Student: The target is the rhodanese domain of a putative thiosulfate sulfurtransferase from Mycobacterium tuberculosis: AINVKNLIDVRSPDEFSGKILAPAHLPQEQSQRPGHIPGAINVPWSRAANEDGTFKSDEELAKLYADAGLDNSKETIAYCRIGERSSHTWFVLRELLGHQNVKNYDGSWTEYGSLVGAPIE

The starting binder is a nanobody, numbered sequentially along its chain: EVQLVESGGGLVQPGGSLRLSCAASGFKNALKHNSWVRQAPGKGLEWIGRISMQGRASYNPSLQSLVTISRDNSKNTLYLQMNSLRAEDTATYYCARPTMRDTTAEEYWGQGTTVTVSS

Predicted starting complex, target first:
Amino acid sequence: AINVKNLIDVRSPDEFSGKILAPAHLPQEQSQRPGHIPGAINVPWSRAANEDGTFKSDEELAKLYADAGLDNSKETIAYCRIGERSSHTWFVLRELLGHQNVKNYDGSWTEYGSLVGAPIE
Amino acid sequence: EVQLVESGGGLVQPGGSLRLSCAASGFKNALKHNSWVRQAPGKGLEWIGRISMQGRASYNPSLQSLVTISRDNSKNTLYLQMNSLRAEDTATYYCARPTMRDTTAEEYWGQGTTVTVSS
Repeated sequence: AINVKNLIDVRSPDEFSGKILAPAHLPQEQSQRPGHIPGAINVPWSRAANEDGTFKSDEELAKLYADAGLDNSKETIAYCRIGERSSHTWFVLRELLGHQNVKNYDGSWTEYGSLVGAPIE
Repeated sequence: EVQLVESGGGLVQPGGSLRLSCAASGFKNALKHNSWVRQAPGKGLEWIGRISMQGRASYNPSLQSLVTISRDNSKNTLYLQMNSLRAEDTATYYCARPTMRDTTAEEYWGQGTTVTVSS
């Protein structure tokens, strides 16, 4: 199938790989399947921020997503567990880097991972 | 022509609270999926959170326990409630609307309101 969208999973690498179901400080819900949406790239939301919480420079941010393989000519969808962390990435791409076709998947992994029969990796 | 005007900043003691406002003018429904961001003196921008047109707020996980974003569509106004303020919360706070195709991001940011947290 032709992949015409970027899909960014902004969760931790352990959530992406399926080693954990949620961040360590939250309950590990047993109804969710571990993993990620097929075709997603993992760019944890915190990599767009400095240790003090401020955004990295525009140059650093552009490099971060280019190195991850984001194709700015495509629509981009960001997701996390419940749609909150991914809103940080949404702001970076849309407002700081000027990408026009960026959406936040509000249902995120909690919704997708609970769908019967949905493919996962 | 859309203008966003932040207000409510000022001097507050550590541990205190403030509610900031962002009033939009220029047309009804000028508020969309708006974000609050801040910039401390000499530092870069930090995202606080955003609120959807339907009122669903999403927050920076590092700040989630300290802030609440709300909206009042009848007044065309967004609010940022900040509690348990600390010296590191000293910053200029901005309200931002998503960029539209024909405009720059700067045209959709207010001038900011300054919060100083100090004894």

Tutor: Every structure here, and every rise, fall or lack of change in binding, is computed rather than measured.

Student: I only have budget for variants that improve binding. Does a nanobody with Ser35 to Phe, Arg50 to Thr, Arg56 to Gln and Pro98 to Glu qualify?

Tutor: It doesn't; predicted binding goes down. In the starting binder, Ser35 rests against target Phe91, Arg50 forms a salt bridge with target Asp106, and Arg56 also contacts that aspartate. Removing both positive charges beside an acidic residue may be costly, but the variant has no reliable pose to confirm this.

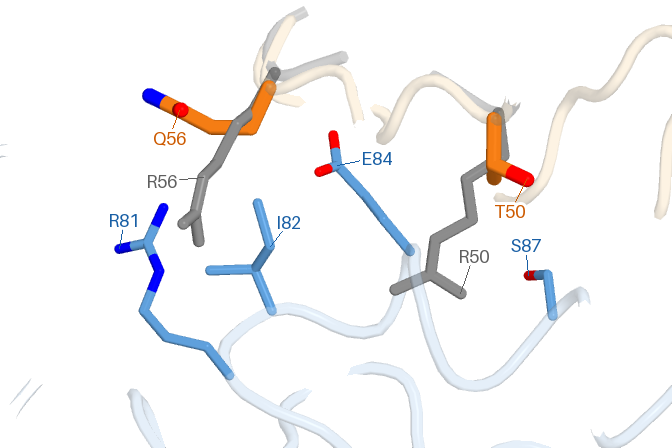
Arg50 to Thr and Arg56 to Gln near target Arg81, Ile82, Glu84 and Ser87, with the old binder overlaid on the new pose (old side chains gray, new orange, target blue). Dashes in these pictures mark polar contacts in a single prediction; the discussion ignores those that don't recur across predictions.

Student: Assume Leu31 to Asp and Ser58 to Phe are introduced instead. Is binding predicted to drop?

Tutor: No, it's predicted to rise, making this the best design so far. In CDR2, Ser58 meets only target Glu84, whereas the broad phenylalanine ring covers Gly83, Glu84 and Asp106. Binder Arg50 gains a hydrogen bond to target Ser87, and the binder's Tyr59 backbone gains one to Glu84. Position 31 makes no lasting contact either way, so the ring is the likelier contributor, though it isn't tested alone.

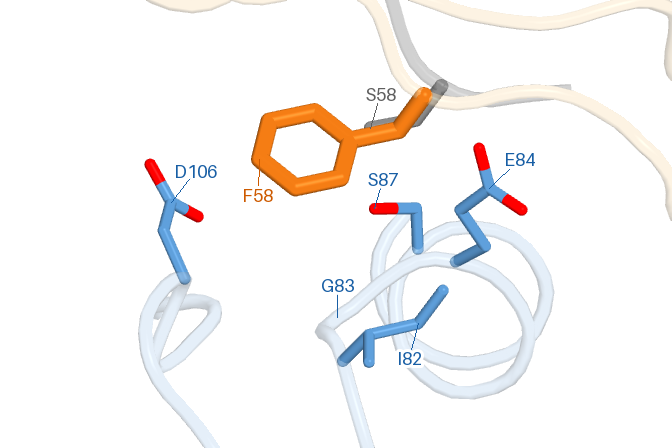
Ser58 to Phe beside target Gly83, Glu84 and Asp106.

Student: Is that design a weaker or stronger partner with Arg56 to Ala and Pro98 to Glu?

Tutor: Much weaker, the prediction suggests. Binder Arg56 only grazes target Asp106 here, but Pro98 in CDR3 lies against target Trp90 and hydrogen-bonds through its backbone to target Arg94. Glutamate there might be repelled by the target's nearby Glu95, although no dependable pose emerges to separate the two mutations.

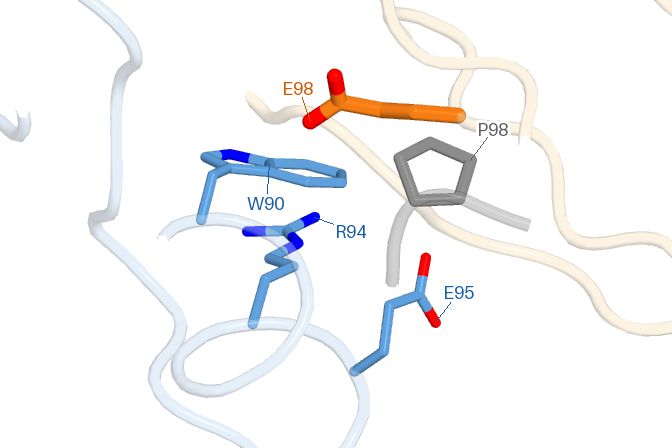
Pro98 to Glu with target Trp90, Arg94 and Glu95.

Student: Characterise the binding outcome of Asp31 to Asn with Pro98 to His.

Tutor: Essentially unchanged predicted binding, so neither is kept. Histidine preserves the contact with target Trp90 and hydrogen-bonds to target Arg94, suggesting that another ring can fit here. Position 31 stays out of contact. Elsewhere, binder Lys43 gains a salt bridge to target Asp52, while binder His33 loses its contact with Trp90.

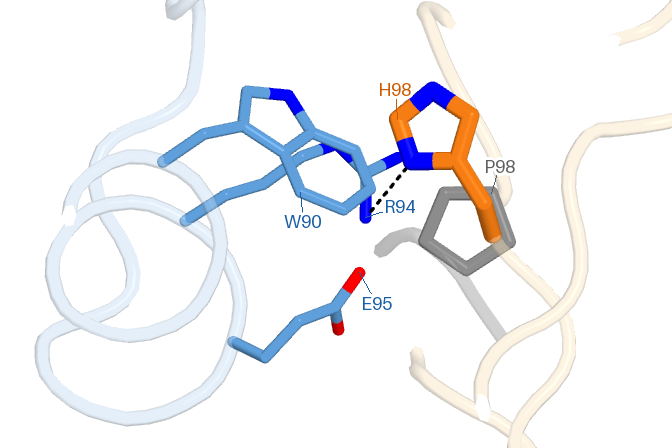
Pro98 to His with target Trp90, Arg94 and Glu95.

Student: If Arg97 to Asn and Tyr108 to Lys were made, would binding suffer?

Tutor: No, it's expected to hold about steady, and the best design so far stands. Binder Arg97 only brushes target Glu95, and Tyr108 and both replacements lack stable contacts. These CDR3 positions seem to have little to lose at the interface.

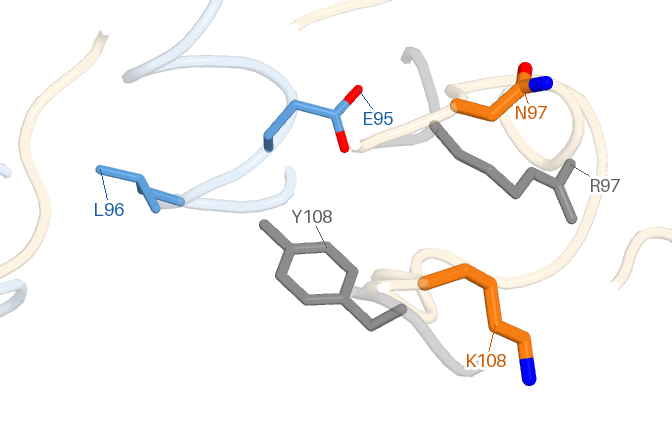
Arg97 to Asn and Tyr108 to Lys with target Glu95 and Leu96.

Student: Does His33 to Asp with Met100 to Ile qualify for my budget?

Tutor: It qualifies; predicted binding goes up, and both carry forward. In CDR3, Met100 skims target Glu95, whereas the branched isoleucine settles against target Gln100. In CDR1, Asp33 contacts target Trp90 just as histidine does. The new packing may help, but the two mutations can't be credited separately.

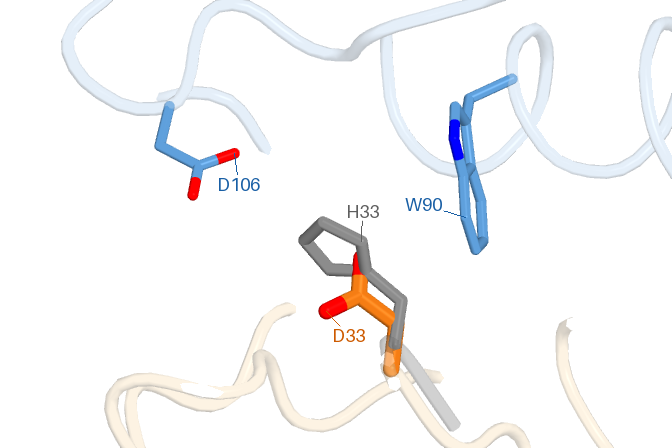
His33 to Asp with target Trp90 and Asp106.

Student: Assume Arg50 to Tyr and Ile100 to Ser come next. Is binding predicted to drop?

Tutor: Yes, predicted to drop sharply. Binder Arg50 hydrogen-bonds to target Ser87, lies against Trp90 and pairs with Asp106. Tyrosine cannot supply that charge, and serine offers less surface than isoleucine to target Gln100. This is inference from the old contacts, since the variant can't be placed with confidence.

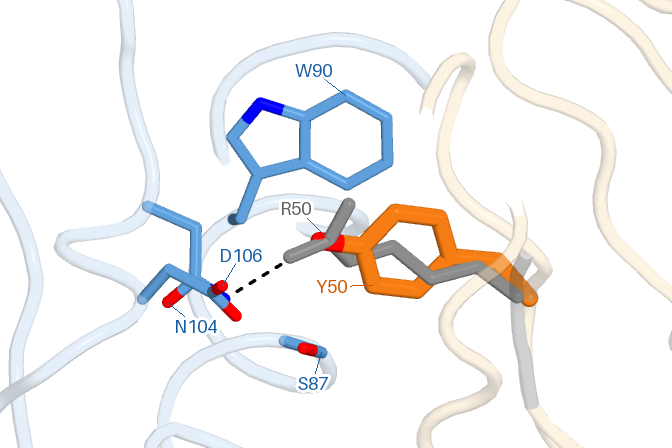
Arg50 to Tyr among target Ser87, Trp90, Asn104 and Asp106.

Student: Is the variant with Arg56 to Gly, Thr99 to Val, Ile100 to Arg and Arg101 to Glu a weaker or stronger partner?

Tutor: Weaker, it appears from the modelling. Glycine loses Arg56's hydrogen bonds to the target backbone at Ile82 and Asp106, and binder position 100 lets go of target Gln100. Binder Glu101 finds no partner. Val99 adds backbone hydrogen bonds to target Arg94 and Glu95, apparently too little to compensate.

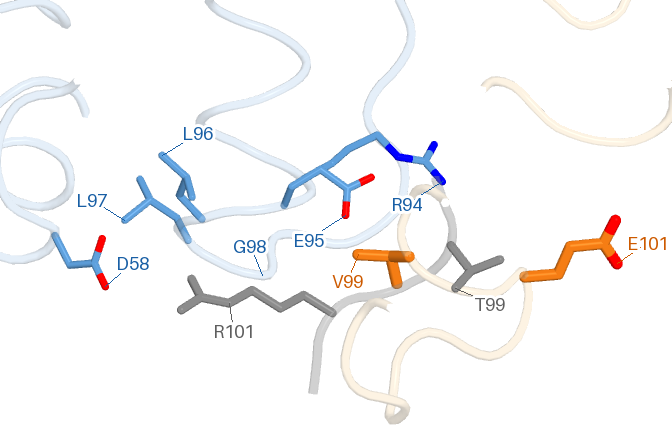
Thr99 to Val and Arg101 to Glu with target Arg94, Glu95 and Leu96.

Student: Characterise the outcome of Met53 to Ser, Thr99 to Val and Arg101 to Glu.

Tutor: Impaired binding, as predicted. Binder Thr99 and Arg101 touch the target only lightly, Met53 has no steady contact, and none of the replacements engages it. Binder Asp33 and Arg50 lose packing against target Trp90 and Ser87 respectively, but contacts at the mutated sites don't explain the decline well.

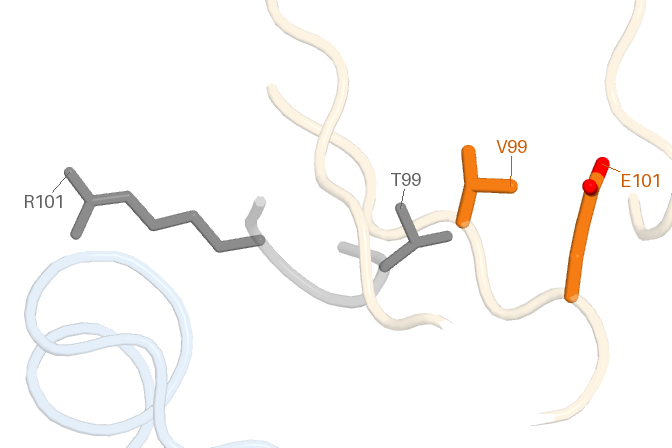
Thr99 to Val and Arg101 to Glu, with the old binder overlaid on the new pose and no target residue close enough to draw.

Student: If Phe58 to Lys, Tyr59 to His and Ile100 to Lys were made, would binding suffer?

Tutor: Yes, predicted binding would suffer slightly. Lysine's long chain covers the same target residues as Phe58 and adds a hydrogen bond to the backbone of target Ile82, which may limit the damage. However, binder position 59 loses its backbone bond to target Glu84, Lys100 hardly reaches target Gln100, and Arg50 loses its hydrogen bond to target Ser87.

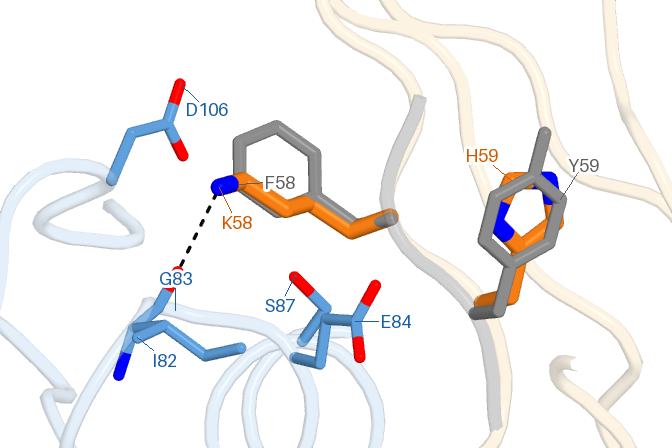
Phe58 to Lys and Tyr59 to His near target Ile82, Gly83, Glu84 and Asp106.

Student: Does Thr99 to Val with Glu106 to Met earn a place in my budget?

Tutor: It doesn't; predicted binding is flat. The binder's Val99 turns a light touch into backbone hydrogen bonds with target Arg94 and Glu95, and Met106 reaches Glu95, which the like-charged glutamate does not. Those gains may be offset as binder Asp33 and Arg50 again lose packing on target Trp90 and Ser87.

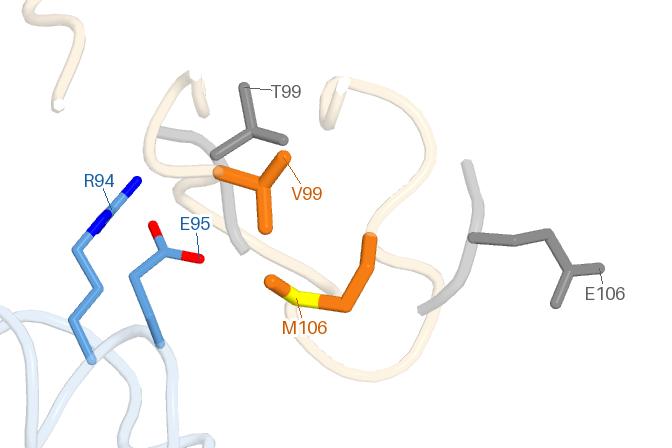
Thr99 to Val and Glu106 to Met beside target Arg94 and Glu95.

Student: Assume Asp31 to Asn, Ser52 to Asn, Glu106 to Met and Glu107 to Arg are introduced. Is binding predicted to drop?

Tutor: No, it's predicted to rise, and all four join the best design so far. In CDR2, Ser52 scarcely reaches target Asp106, while the longer asparagine hydrogen-bonds to it. Binder Met106 only brushes target Glu95, and Asn31 and Arg107 have no stable contacts. Shedding negative charge may also suit this site's acidic residues, but no mutation is isolated.

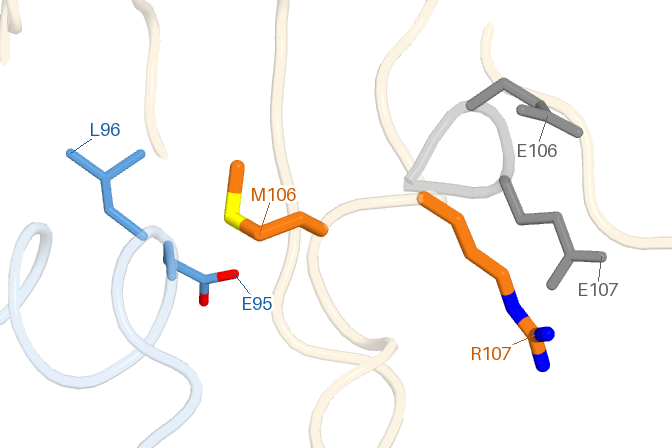
Glu106 to Met and Glu107 to Arg with target Glu95 and Leu96.

Student: Do Ser35 to Trp, Arg50 to Phe, Phe58 to Val and Ala105 to His make a weaker or stronger partner?

Tutor: Far weaker in the prediction, and the pose shifts. Phe50 lacks arginine's salt bridge to target Asp106 and hydrogen bond to Ser87, and the smaller Val58 retains only target Glu84. Binder His105 just grazes target Glu95. Trp35 spreads beyond target Phe91 to Ser87 and His88, but its bulk may help displace the binder.

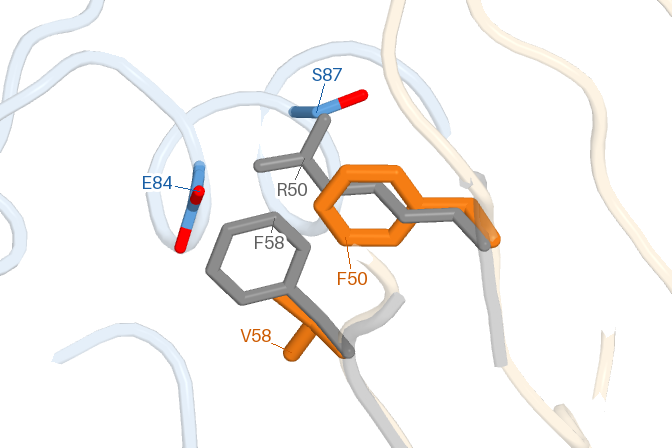
Arg50 to Phe and Phe58 to Val near target Glu84 and Ser87, with the old binder overlaid on the new pose.

Student: Characterise the outcome of Arg101 to Glu with Ala105 to Pro.

Tutor: About unchanged computed binding, so neither is adopted. Proline packs against target Arg94 and Gln100, where alanine has no steady contact, and position 101 stays unengaged. Target Trp90 swaps binder Asp33 for Pro98. Added contact evidently needn't improve the prediction.

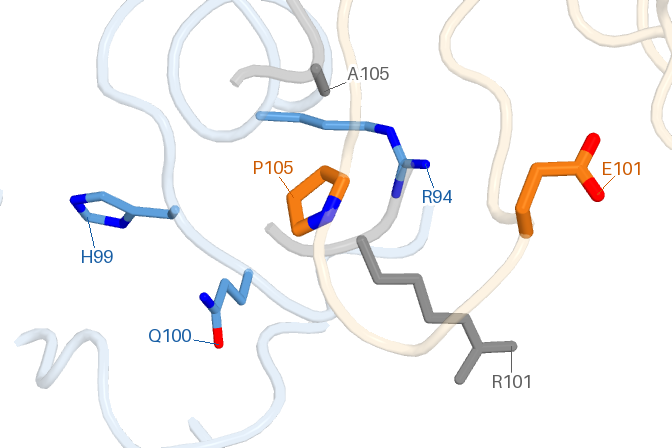
Ala105 to Pro and Arg101 to Glu with target Arg94, His99 and Gln100, the old binder overlaid on the new pose.

Student: With Arg50 to Gln, Ala96 to Leu, Asp102 to Tyr and Ala105 to Arg, would binding suffer?

Tutor: Yes, it's expected to suffer. CDR3 gains contacts where it had little: Leu96 meets target Phe91, Tyr102 hydrogen-bonds to the backbone of target Glu95, and Arg105 forms a salt bridge with target Asp58. Yet neutral Gln50, though still against target Ser87 and Trp90, loses the Ser87 hydrogen bond and the Asp106 salt bridge. Binder Trp109 also leaves Phe91. These losses plausibly outweigh the gains.

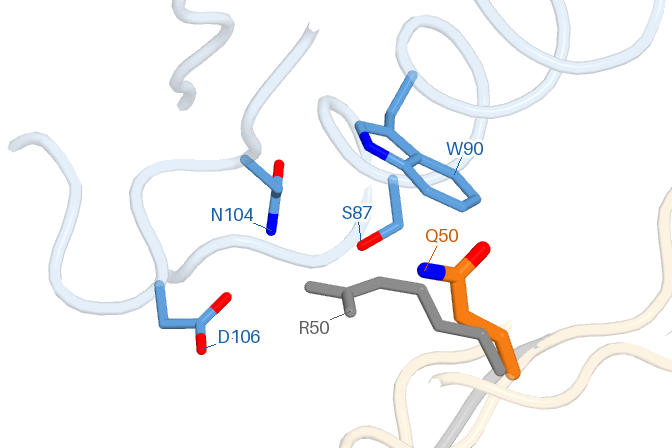
Arg50 to Gln among target Ser87, Trp90, Asn104 and Asp106.

Student: Does the variant with Asn29 to Ser, Asp102 to Arg and Met106 to Gly qualify for my budget?

Tutor: It qualifies; predicted binding goes up slightly, and the mutations are kept. Binder Asp102 and Met106 only brush target Gln100 and Glu95 respectively, while Asn29 and all three replacements lack steady contacts. Contacts at these positions don't explain the gain.

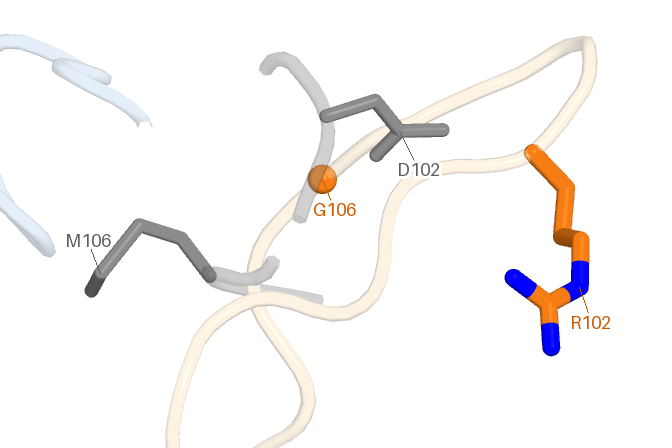
Asp102 to Arg and Met106 to Gly, with the old binder overlaid on the new pose and no target residue close enough to draw.

Student: Which design is best overall?

Tutor: That last variant, predicted to bind far better than the start, with a moderately confident interface: EVQLVESGGGLVQPGGSLRLSCAASGFKSANKDNSWVRQAPGKGLEWIGRINMQGRAFYNPSLQSLVTISRDNSKNTLYLQMNSLRAEDTATYYCARPTIRRTTAGRYWGQGTTVTVSS

It carries Asn29 to Ser, Leu31 to Asn, His33 to Asp, Ser52 to Asn, Ser58 to Phe, Met100 to Ile, Asp102 to Arg, Glu106 to Gly and Glu107 to Arg.

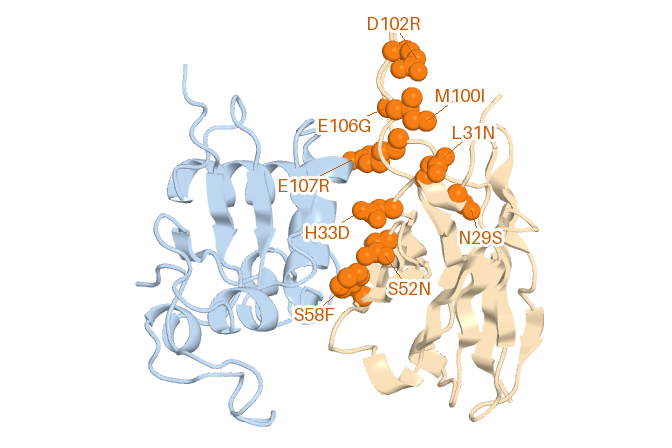
The final complex, with the target pale blue, the binder pale orange and side chains that differ from the start as orange spheres.

Student: So what does this target want from a binder?

Tutor: The predictions favor a CDR2 that surrounds target Asp106 with positive charge and hydrogen-bond donors: Arg50 for the salt bridge, Asn52 for a hydrogen bond, and Arg56 for the target's backbone. They also favor a large side chain at binder position 58, with phenylalanine spanning target Gly83, Glu84 and Asp106.

Target Phe91 sits against the binder's small Ser35 and hydrophobic Val37, Trp47 and Trp109, while binder Leu45 pairs backbone to backbone with target Phe55. Those hydrophobic framework residues are never varied, so their value is inferred from contacts. CDR3 appears more tolerant; in the final design its Thr99 and Arg107 hydrogen-bond to target Glu95.

The predictions argue against replacing Arg50 or Arg56, adding bulk at 35 or placing glutamate at 98. Every such variant fares worse, though always alongside other mutations. They favor preserving the CDR2 network over trading it for extra CDR3 contacts.